# Sequence variants of a nanobody against a DUF1659 domain-containing protein from Clostridium

The target was a DUF1659 domain-containing protein from Clostridium.

Target sequence: MEAKKDPKSTSLVIELKSGTNDSGADTFKKKSFSNVKVDAPINNILIVATAIASLLDAPIRNIMLNEVSILSEA

Starting nanobody, the first baseline, numbered sequentially from its first residue: QVQLVESGGGLVQAGGSLRLSCAVSGRTSSVQTTGWFRQAPGKEREFVAGITRFVGMTYVADSAKGRFTISRDNAKNSVYLQMDSLKPEDTALYYCAAIDYWNARRIRRVDFYSYWGQGTQVTVSS

Modelled complex:
């Protein structure tokens, strides 16, 4: 049996430091940008994500993708 | 946590070159930003260069632009400062610094960084 994986959706997630809690540990929030084209080259996504992140006042922890794909028999 | 060890300092004549190394150990995968700072006697610690993990964006102080290049080797967990066309005013103790975050507006600030090395001396004779 051969299986295939077809991209369904991609969203960009930027993880920000939002503050510190009462115990002194850092807290975080995520900004999500839906509707990233599933066939977009990863280098282009990273360039755009970095530009967005550079405009944010909060410290950036991570730039991430959420990717969903449909599995089926080829 | 994260430990930083600088090396590669020394005595060099003006116009010469040195390559500084910063070996990063511990929780190296959490480090987003690494920077080089320097402190001459009687002066405050000042930013020299920084590099991020994302696109490998580099930042170089105006006093060092065109002469200093920062780079990273992820396989060796090391960050390098190539210093060319050295001048006597580059004489200082050079520190490696690191933090788990990136911020374009804070990368040049001493108080942004969480982890610091012990420093390596660079002396440029005329």
């Amino acid at each position: 049996m051969e299986a295939k994986k077809d991209p369904k959706s991609t969203s960009l997630v930027i993880e920000l430091k939002s503050g510190t809690n009462d115990s002194g540990a850092d807290t975080f929030k995520k900004k999500s940008f839906s509707n990233v084209k599933v066939d977009a080259p990863i280098n282009n996504i990273l360039i755009v994500a970095t530009a967005i992140a550079s405009l944010l006042d909060a410290p950036i922890r991570n730039i991430m993708l959420n990717e969903v794909s449909i599995l089926s028999e080829a | 946590q994260v430990q930083l060890v600088e090396s590669g300092g020394g005595l060099v004549q003006a116009g010469g070159s040195l390559r500084l190394s910063c070996a990063v150990s511990g929780r190296t995968s959490s480090v987003q930003t690494t920077g080089w700072f320097r402190q001459a006697p009687g002066k405050e610690r000042e930013f020299v260069a920084g590099i991020t993990r994302f696109v490998g964006m580099t930042y170089v102080a105006d006093s060092a632009k065109g002469r200093f290049t920062i780079s990273r080797d992820n396989a060796k967990n090391s960050v390098y400062l190539q210093m060319d066309s050295l001048k006597p005013e580059d004489t200082a103790l050079y520190y490696c610094a690191a933090i788990d975050y990136w911020n374009a507006r804070r990368i040049r600030r001493v108080d942004f960084y969480s982890y610091w090395g012990q420093g390596t001396q660079v002396t440029v004779s005329s």

The structures and the changes in binding reported here are a computational model's predictions; none of them was measured.

1. The first variant carried two CDR3 mutations, W102T and R106Y. In the baseline, the binder's Trp102 packed against the target's Thr50, Ala53, Ser54 and Ile60 and shared a backbone-to-backbone hydrogen bond with Ile60. The binder's Arg106 hydrogen-bonded to the backbone of the target's Asp57. Predicted binding was much weaker, and the baseline was kept. The model gave no trustworthy placement for the variant, so its new contacts cannot be read. Threonine is far smaller than tryptophan and probably could not fill the same space, but the part played by R106Y cannot be separated.

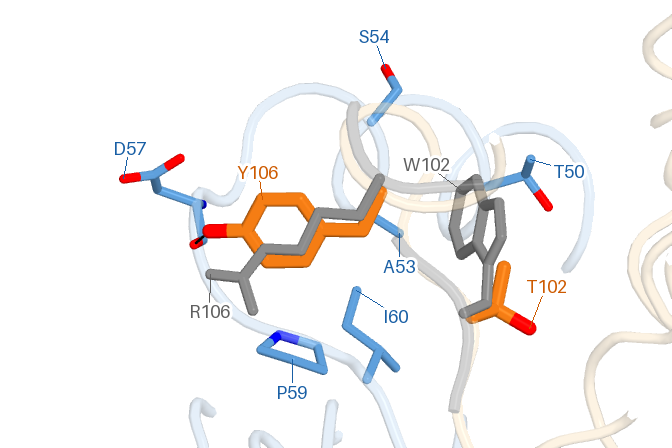
Close-up of W102T and R106Y, with the old side chains in gray, the new ones in orange and target residues including Thr50, Ala53, Asp57 and Ile60 in blue. Throughout, dashed lines are the polar contacts of just the one model drawn; some don't hold up in repeat predictions, and the text doesn't count them.

2. The next variant combined F54L and M57P in CDR2 with A104L in CDR3. Phe54 of the binder had packed on the target's Ile60 and Ile63, Met57 on Thr50, and Ala104 on Ser54. Computed binding went down, so none of the three was carried forward. Leu54 packed on Thr50 and Ile63, but neither Pro57 nor Leu104 held a steady contact with the target. Contacts made by the binder's Gln32, Trp102 and Asn103 were also lost. The lost contacts fit the decline, although no single mutation can be blamed for it.

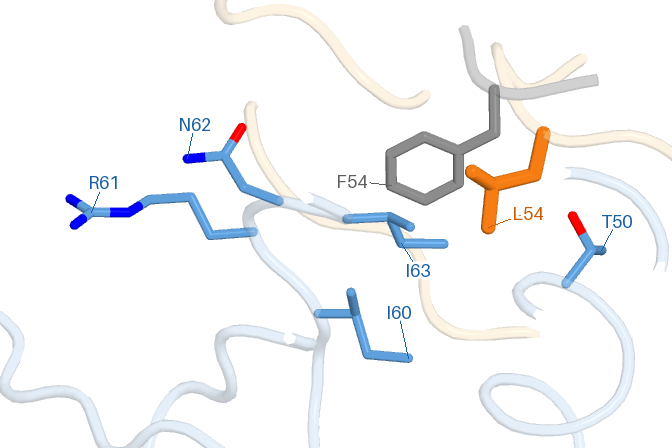
Close-up of F54L, with the target's Thr50, Ile60, Arg61, Asn62 and Ile63.

3. A single mutation, Y101S, came next. The binder's Tyr101 lay in CDR3, where it packed on the target's Lys17, Phe28, Pro59, Ile60 and Arg61 and hydrogen-bonded to Asp26. Predicted affinity fell, and Tyr101 stayed in the baseline. Ser101 kept only the packing on Pro59. The binder's Phe112 gained a contact with that same proline, while Gln32 lost its packing on Arg61 and its hydrogen bond to Asn62. Serine is probably too small to replace the broad contact surface of tyrosine.

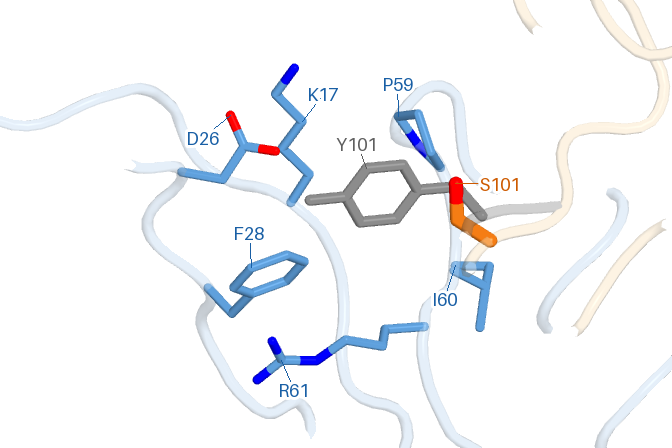
Close-up of Y101S, with the target's Lys17, Asp26, Phe28, Pro59, Ile60 and Arg61.

4. This variant paired Q32K in CDR1 with N103Y in CDR3. Gln32 of the binder had packed on the target's Arg61 and hydrogen-bonded to its backbone and to Asn62; Asn103 had hydrogen-bonded to the backbone of Asp57 and Ala58. Predicted binding was stronger, and both mutations entered the baseline. Lys32 made only slight contact with Arg61 and Asn62. Tyr103 hydrogen-bonded to Asp57 and packed on Asp57, Ala58 and Pro59. The binder's Arg105 also came to pack on Asp57, while Trp102 lost its packing on Ile60. The larger, aromatic Tyr103 may account for the added contact, but the pair was not separated here.

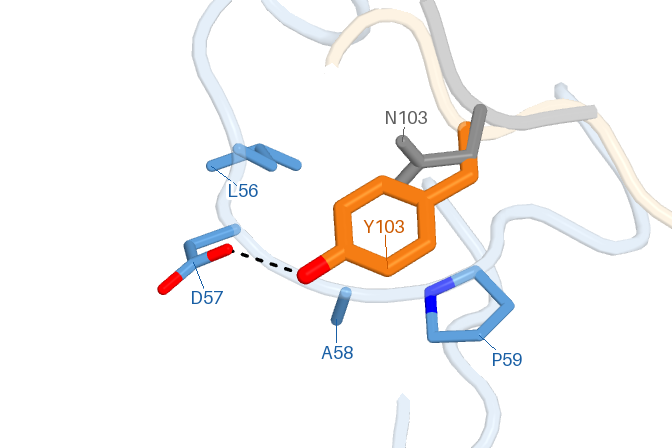
Close-up of N103Y, with the target's Leu56, Asp57, Ala58 and Pro59.

5. Against that baseline, F54L was tried with A104Y. The binder's Phe54 now packed on the target's Asn62 and Ile63, while Ala104 lay beside Ser54 with little contact. Computed binding was essentially unchanged, and neither mutation was adopted. Leu54 packed on Ile60, Tyr104 packed on Ser54, and the binder's Trp102 regained its packing on Ile60. The longer reach of Tyr104 probably explains its fuller contact, yet the contacts do not show why this brought no predicted gain.

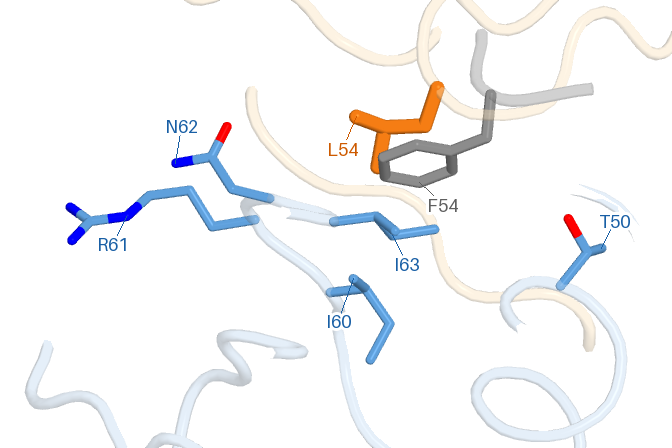
Close-up of F54L, with the target's Thr50, Ile60, Arg61, Asn62 and Ile63.

6. The same two mutations, F54L and A104Y, were then combined with W102Y. In the baseline, the binder's Trp102 packed on the target's Thr50, Ala53 and Ser54 and kept its backbone hydrogen bond with Ile60; Phe54 and Ala104 were as before. Predicted affinity rose, and all three mutations were carried forward. Tyr102 retained the backbone bond and packed on Ile60 and Ile63, Leu54 packed on Thr50 and Ile63, and Tyr104 packed on Ala53 and Ser54. Since the other two mutations together had made no difference, W102Y was probably needed for the gain. Tyrosine, smaller than tryptophan but still aromatic, may leave more room for its neighbors.

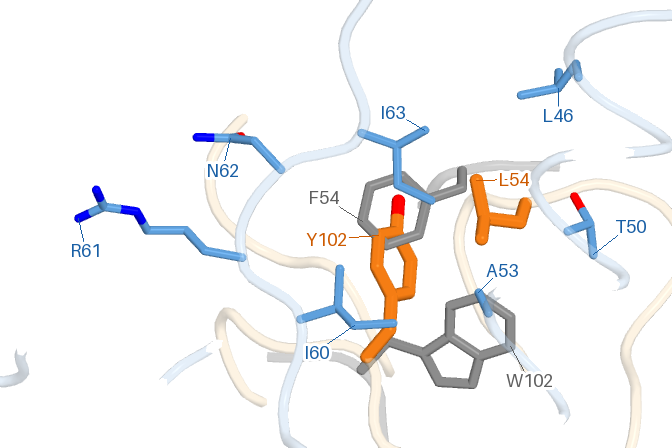
Close-up of W102Y and F54L, with target residues including Leu46, Thr50, Ala53, Ile60 and Ile63.

7. Y102K changed the newly introduced CDR3 tyrosine alone. The binder's Tyr102 had packed on the target's Ile60 and Ile63 and held the backbone hydrogen bond with Ile60. The model predicted a large loss of binding, and Tyr102 was retained. No reliable pose emerged, so what Lys102 might touch is unknown. A likely reason is that a charged side chain is poorly suited to a place beside two isoleucines.

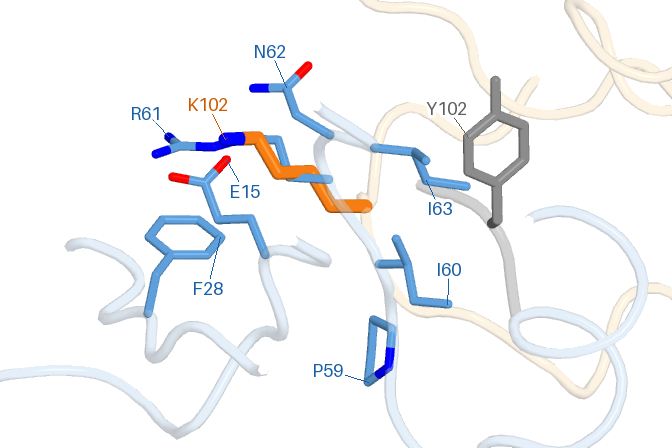
Close-up of Y102K, with the variant laid onto the earlier design's pose and target residues including Ile60, Arg61, Asn62 and Ile63.

8. K32Q restored the original glutamine in CDR1 while leaving everything else in place. Lys32 of the binder had hydrogen-bonded to the backbone of the target's Arg61. Computed binding went down, so lysine remained at this position. Gln32 made the same hydrogen bond and also packed on Arg61. Elsewhere, though, the binder's Tyr102 lost its packing on Ile63, and Tyr104 lost its packing on both Ala53 and Ser54. The contacts at position 32 do not explain the preference for lysine; the weaker packing by the two tyrosines may.

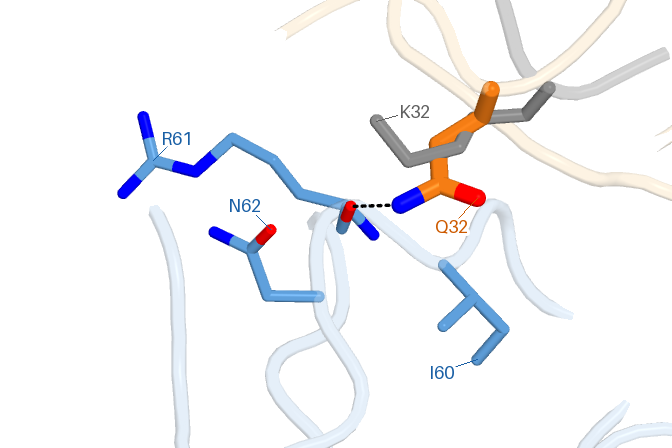
Close-up of K32Q, with the target's Ile60, Arg61 and Asn62.

9. Y102R was another single mutation in CDR3. It replaced the binder tyrosine that packed on the target's Ile60 and Ile63 and shared a backbone hydrogen bond with Ile60. Predicted binding was far weaker, and the baseline did not change. As with lysine, the model offered no dependable pose from which to read contacts. Arginine is also positively charged, which probably makes it a poor match for the nonpolar isoleucine side chains.

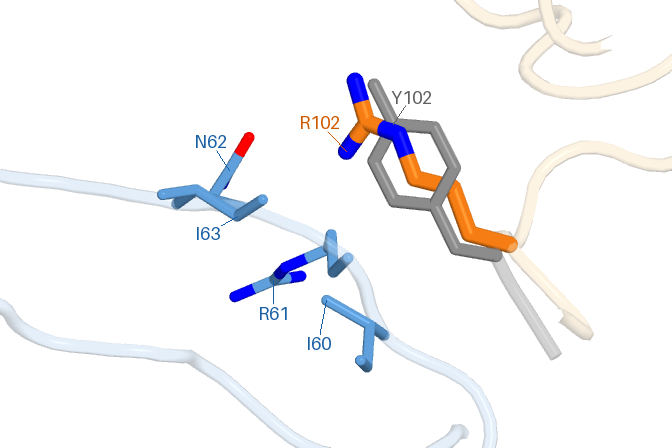
Close-up of Y102R, with the target's Ile60, Arg61, Asn62 and Ile63.

10. Two positions were changed together, L54Q in CDR2 and Y104H in CDR3. The binder's Leu54 had packed on the target's Thr50 and Ile63, and Tyr104 on Ala53 and Ser54. Predicted affinity fell sharply, and both mutations were dropped. Gln54 had only slight contact with Leu46 and Ile63, while His104 packed on Ser54 alone. The binder's Lys32 gained a hydrogen bond to Asn62, and Tyr102 gained packing on Ala53 and a hydrogen bond to Ser54 but lost its packing on Ile63. Polar glutamine is probably a poor substitute for leucine beside Ile63, though His104 may share the cost.

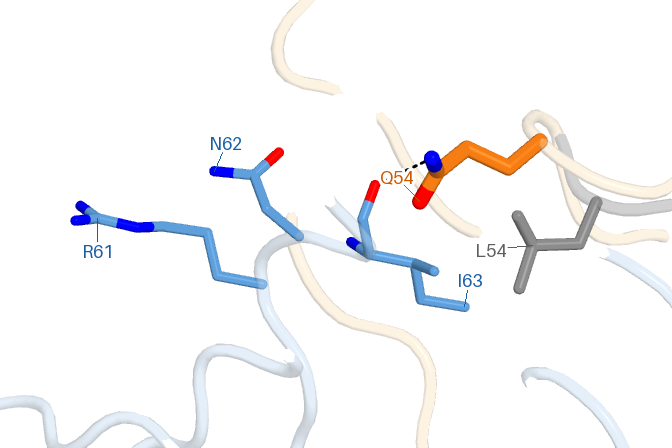
Close-up of L54Q, with the old binder laid onto the new pose and the target's Arg61, Asn62 and Ile63.

11. D100S removed a negative charge from CDR3. The binder's Asp100 had sat at the margin of the interface, with only slight contact with the target's Ile60 and Arg61. Computed binding held steady, and aspartate was kept. Ser100 had the same slight contacts. With so little touching the target before or after, this side chain probably contributes little.

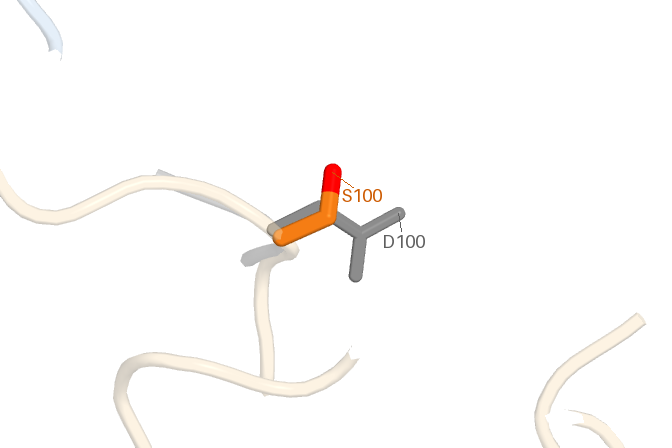
Close-up of D100S, with no target residue close enough to be drawn.

12. Three CDR3 mutations were made at once: Y101F, Y103N and R105Y. The binder's Tyr101 had packed on the target's Lys17, Phe28, Pro59, Ile60 and Arg61 and hydrogen-bonded to Asp26. Tyr103 had hydrogen-bonded to Asp57 and packed on Asp57, Ala58 and Pro59; Arg105 had packed on Asp57 and formed a salt bridge with it. Predicted binding was weaker, and the baseline stood. Phe101 kept all the packing but lost the hydrogen bond, Asn103 was left with slight contacts, and Tyr105 packed on Leu56 and Asp57 without the salt bridge. The loss of these polar interactions may have contributed, in shares that cannot be assigned.

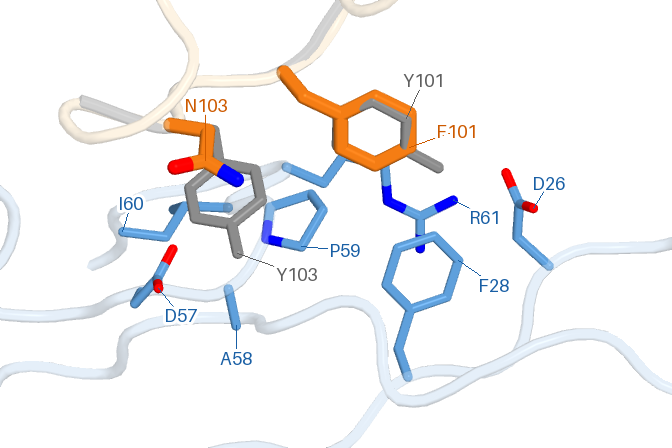
Close-up of Y101F and Y103N, with target residues including Asp26, Phe28, Asp57, Pro59 and Arg61.

13. V55G in CDR2 was joined to Y101Q in CDR3. Val55 of the binder had packed on the target's Leu46, while Tyr101 had its broad packing and its hydrogen bond to Asp26. Computed binding went down, and neither mutation was kept. Gly55 had only slight contact with Leu46 and Thr50, and Gln101 only slight contact with Asp26, Phe28, Pro59 and Ile60. Glycine has no side chain to pack, and glutamine lacks an aromatic ring; either loss, or both, may lie behind the result.

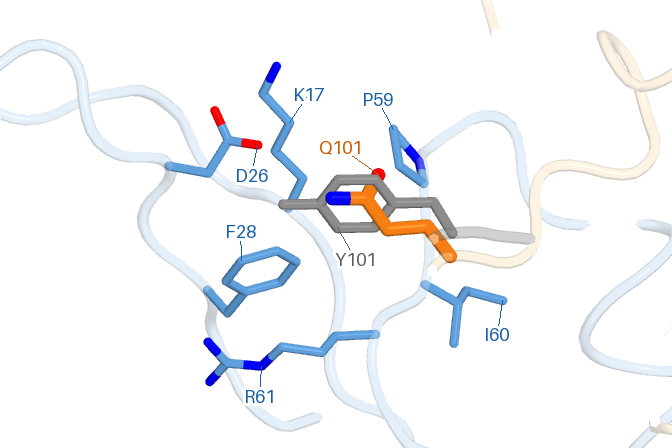
Close-up of Y101Q, with the target's Lys17, Asp26, Phe28, Pro59, Ile60 and Arg61.

14. This variant combined L54P, Y101L and Y103W. The binder's Leu54 had packed on the target's Thr50 and Ile63, Tyr101 on the group around Phe28 and Pro59 with a hydrogen bond to Asp26, and Tyr103 on Asp57, Ala58 and Pro59 with a hydrogen bond to Asp57. The model predicted much weaker binding, so all three residues reverted. Pro54 packed on Leu46 instead. Leu101 kept its packing except on Lys17 but lost the hydrogen bond, while Trp103 kept every contact listed for Tyr103. The binder's Val55 gained packing on Thr50, and Lys32 lost its hydrogen bond to the backbone of Arg61. Leucine's inability to hydrogen-bond through its side chain may have mattered, but the contacts only partly explain so large a drop.

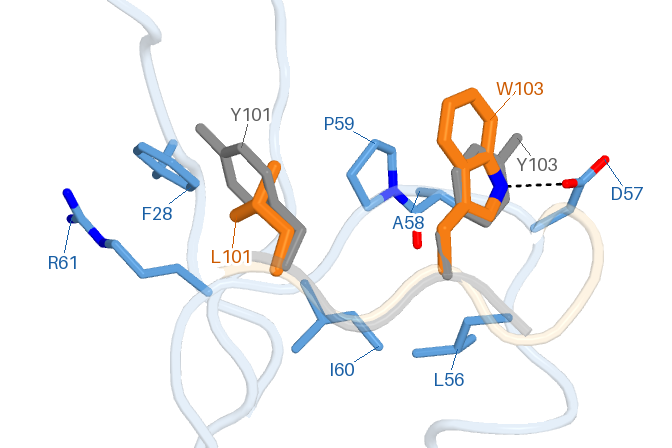
Close-up of Y101L and Y103W, with target residues including Phe28, Asp57, Ala58, Pro59 and Ile60.

15. Three neighboring CDR3 tyrosines were replaced through Y101R, Y102L and Y103S. In the binder, Tyr101 had packed broadly and hydrogen-bonded to the target's Asp26, Tyr102 had packed on Ile60 and Ile63, and Tyr103 had engaged Asp57, Ala58 and Pro59. Predicted affinity dropped by a large margin, and the tyrosines stayed. Arg101 formed a salt bridge with Asp26 but packed only on Phe28 and Pro59. Leu102 kept the backbone hydrogen bond and packing on Ile60, and Ser103 had slight contact with Asp57 and Pro59. New contacts made by the binder's Leu54, Tyr104 and Arg106 did not offset the change. Loss of aromatic surface is a plausible reason, shared among the three positions.

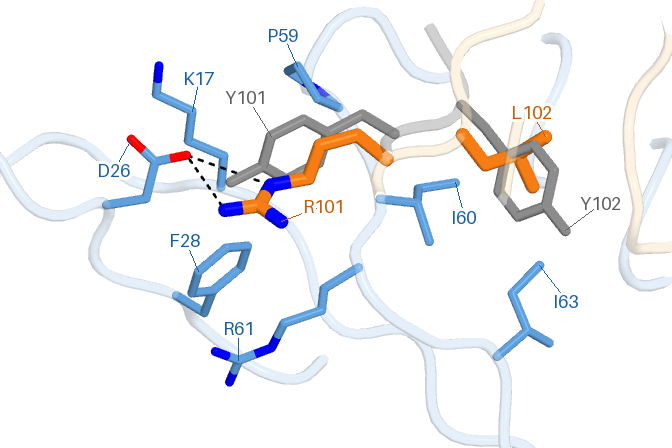
Close-up of Y101R and Y102L, with target residues including Asp26, Phe28, Pro59, Ile60 and Ile63.

16. L54F, Y103N and Y104P were tested together. The binder's Leu54 had packed on the target's Thr50 and Ile63, Tyr103 on Asp57, Ala58 and Pro59 with a hydrogen bond to Asp57, and Tyr104 on Ala53 and Ser54. Predicted binding was weaker, leaving the baseline as it was. Phe54 kept only Ile63, and Asn103 lost only its packing on Pro59. Pro104 still packed on both Ala53 and Ser54. Three other binder residues, Lys32, Tyr102 and Arg105, gained contacts, although Tyr102 lost Ile63. The smaller Asn103 may have given up useful surface, but the mixed contacts do not settle the cause.

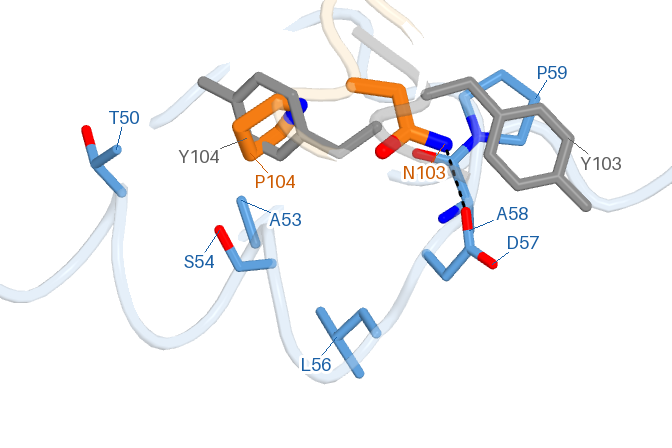
Close-up of Y103N and Y104P, with target residues including Ala53, Ser54, Asp57, Ala58 and Pro59.

17. V55P was made alone in CDR2, where the binder's Val55 packed on the target's Leu46. Predicted binding was stronger, and proline entered the baseline. Pro55 packed on both Leu46 and Thr50, while the binder's Tyr104 lost its packing on Ala53. Proline is nonpolar, like valine, and its additional contact with Thr50 probably outweighed that loss.

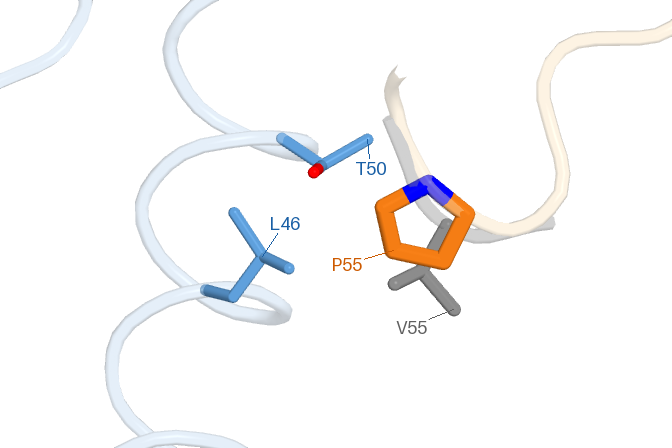
Close-up of V55P, with the target's Leu46 and Thr50.

The best design overall was therefore the V55P variant, which differs from the starting nanobody by Q32K, F54L, V55P, W102Y, N103Y and A104Y. Its predicted binding was far stronger than that of the start.

Final nanobody sequence: QVQLVESGGGLVQAGGSLRLSCAVSGRTSSVKTTGWFRQAPGKEREFVAGITRLPGMTYVADSAKGRFTISRDNAKNSVYLQMDSLKPEDTALYYCAAIDYYYYRRIRRVDFYSYWGQGTQVTVSS

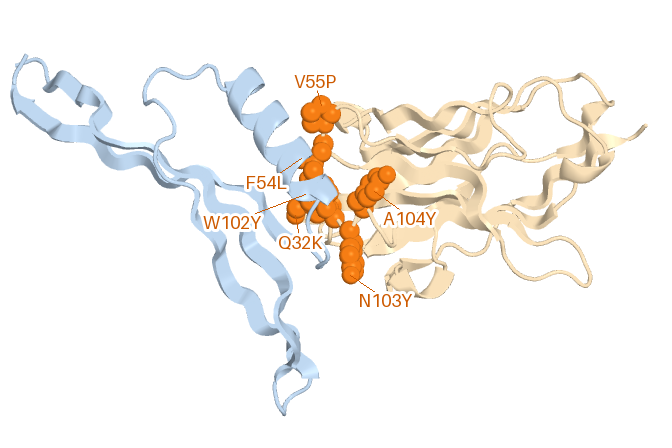
The whole final complex, with the target in pale blue, the binder in pale orange and the side chains that differ from the start as orange spheres.

**What this target wants from a binder**

The predictions favor a CDR3 rich in tyrosine. Position 101 calls for a large aromatic side chain that can also hydrogen-bond: Tyr101 covers the target's Phe28, Pro59 and Ile60 and reaches Asp26. Serine alone weakened predicted binding there, and phenylalanine, glutamine, leucine and arginine appeared only in weaker combinations. Position 102, beside Ile60, favors tyrosine. Lysine and arginine were each strongly unfavorable on their own, so positive charge is best avoided; threonine and leucine also fared badly, but in combinations.

At position 103, tyrosine suits the stretch from Asp57 to Pro59, although its benefit was never isolated. Tyrosine at 104 belongs to the best design, but its own contribution is likewise unresolved. Arg105 can pair its charge with Asp57, and its one replacement came in a weaker combination.

In CDR2, position 55 favors compact, nonpolar proline against Leu46 and Thr50. Position 54 appears to suit a nonpolar side chain near Thr50 and Ile63, with no clear choice between leucine and phenylalanine; glutamine and proline occurred only in much weaker combinations. In CDR1, lysine is favored over glutamine at 32, for reasons the direct contacts do not reveal. Position 100 tolerates serine and offers little to gain from that change.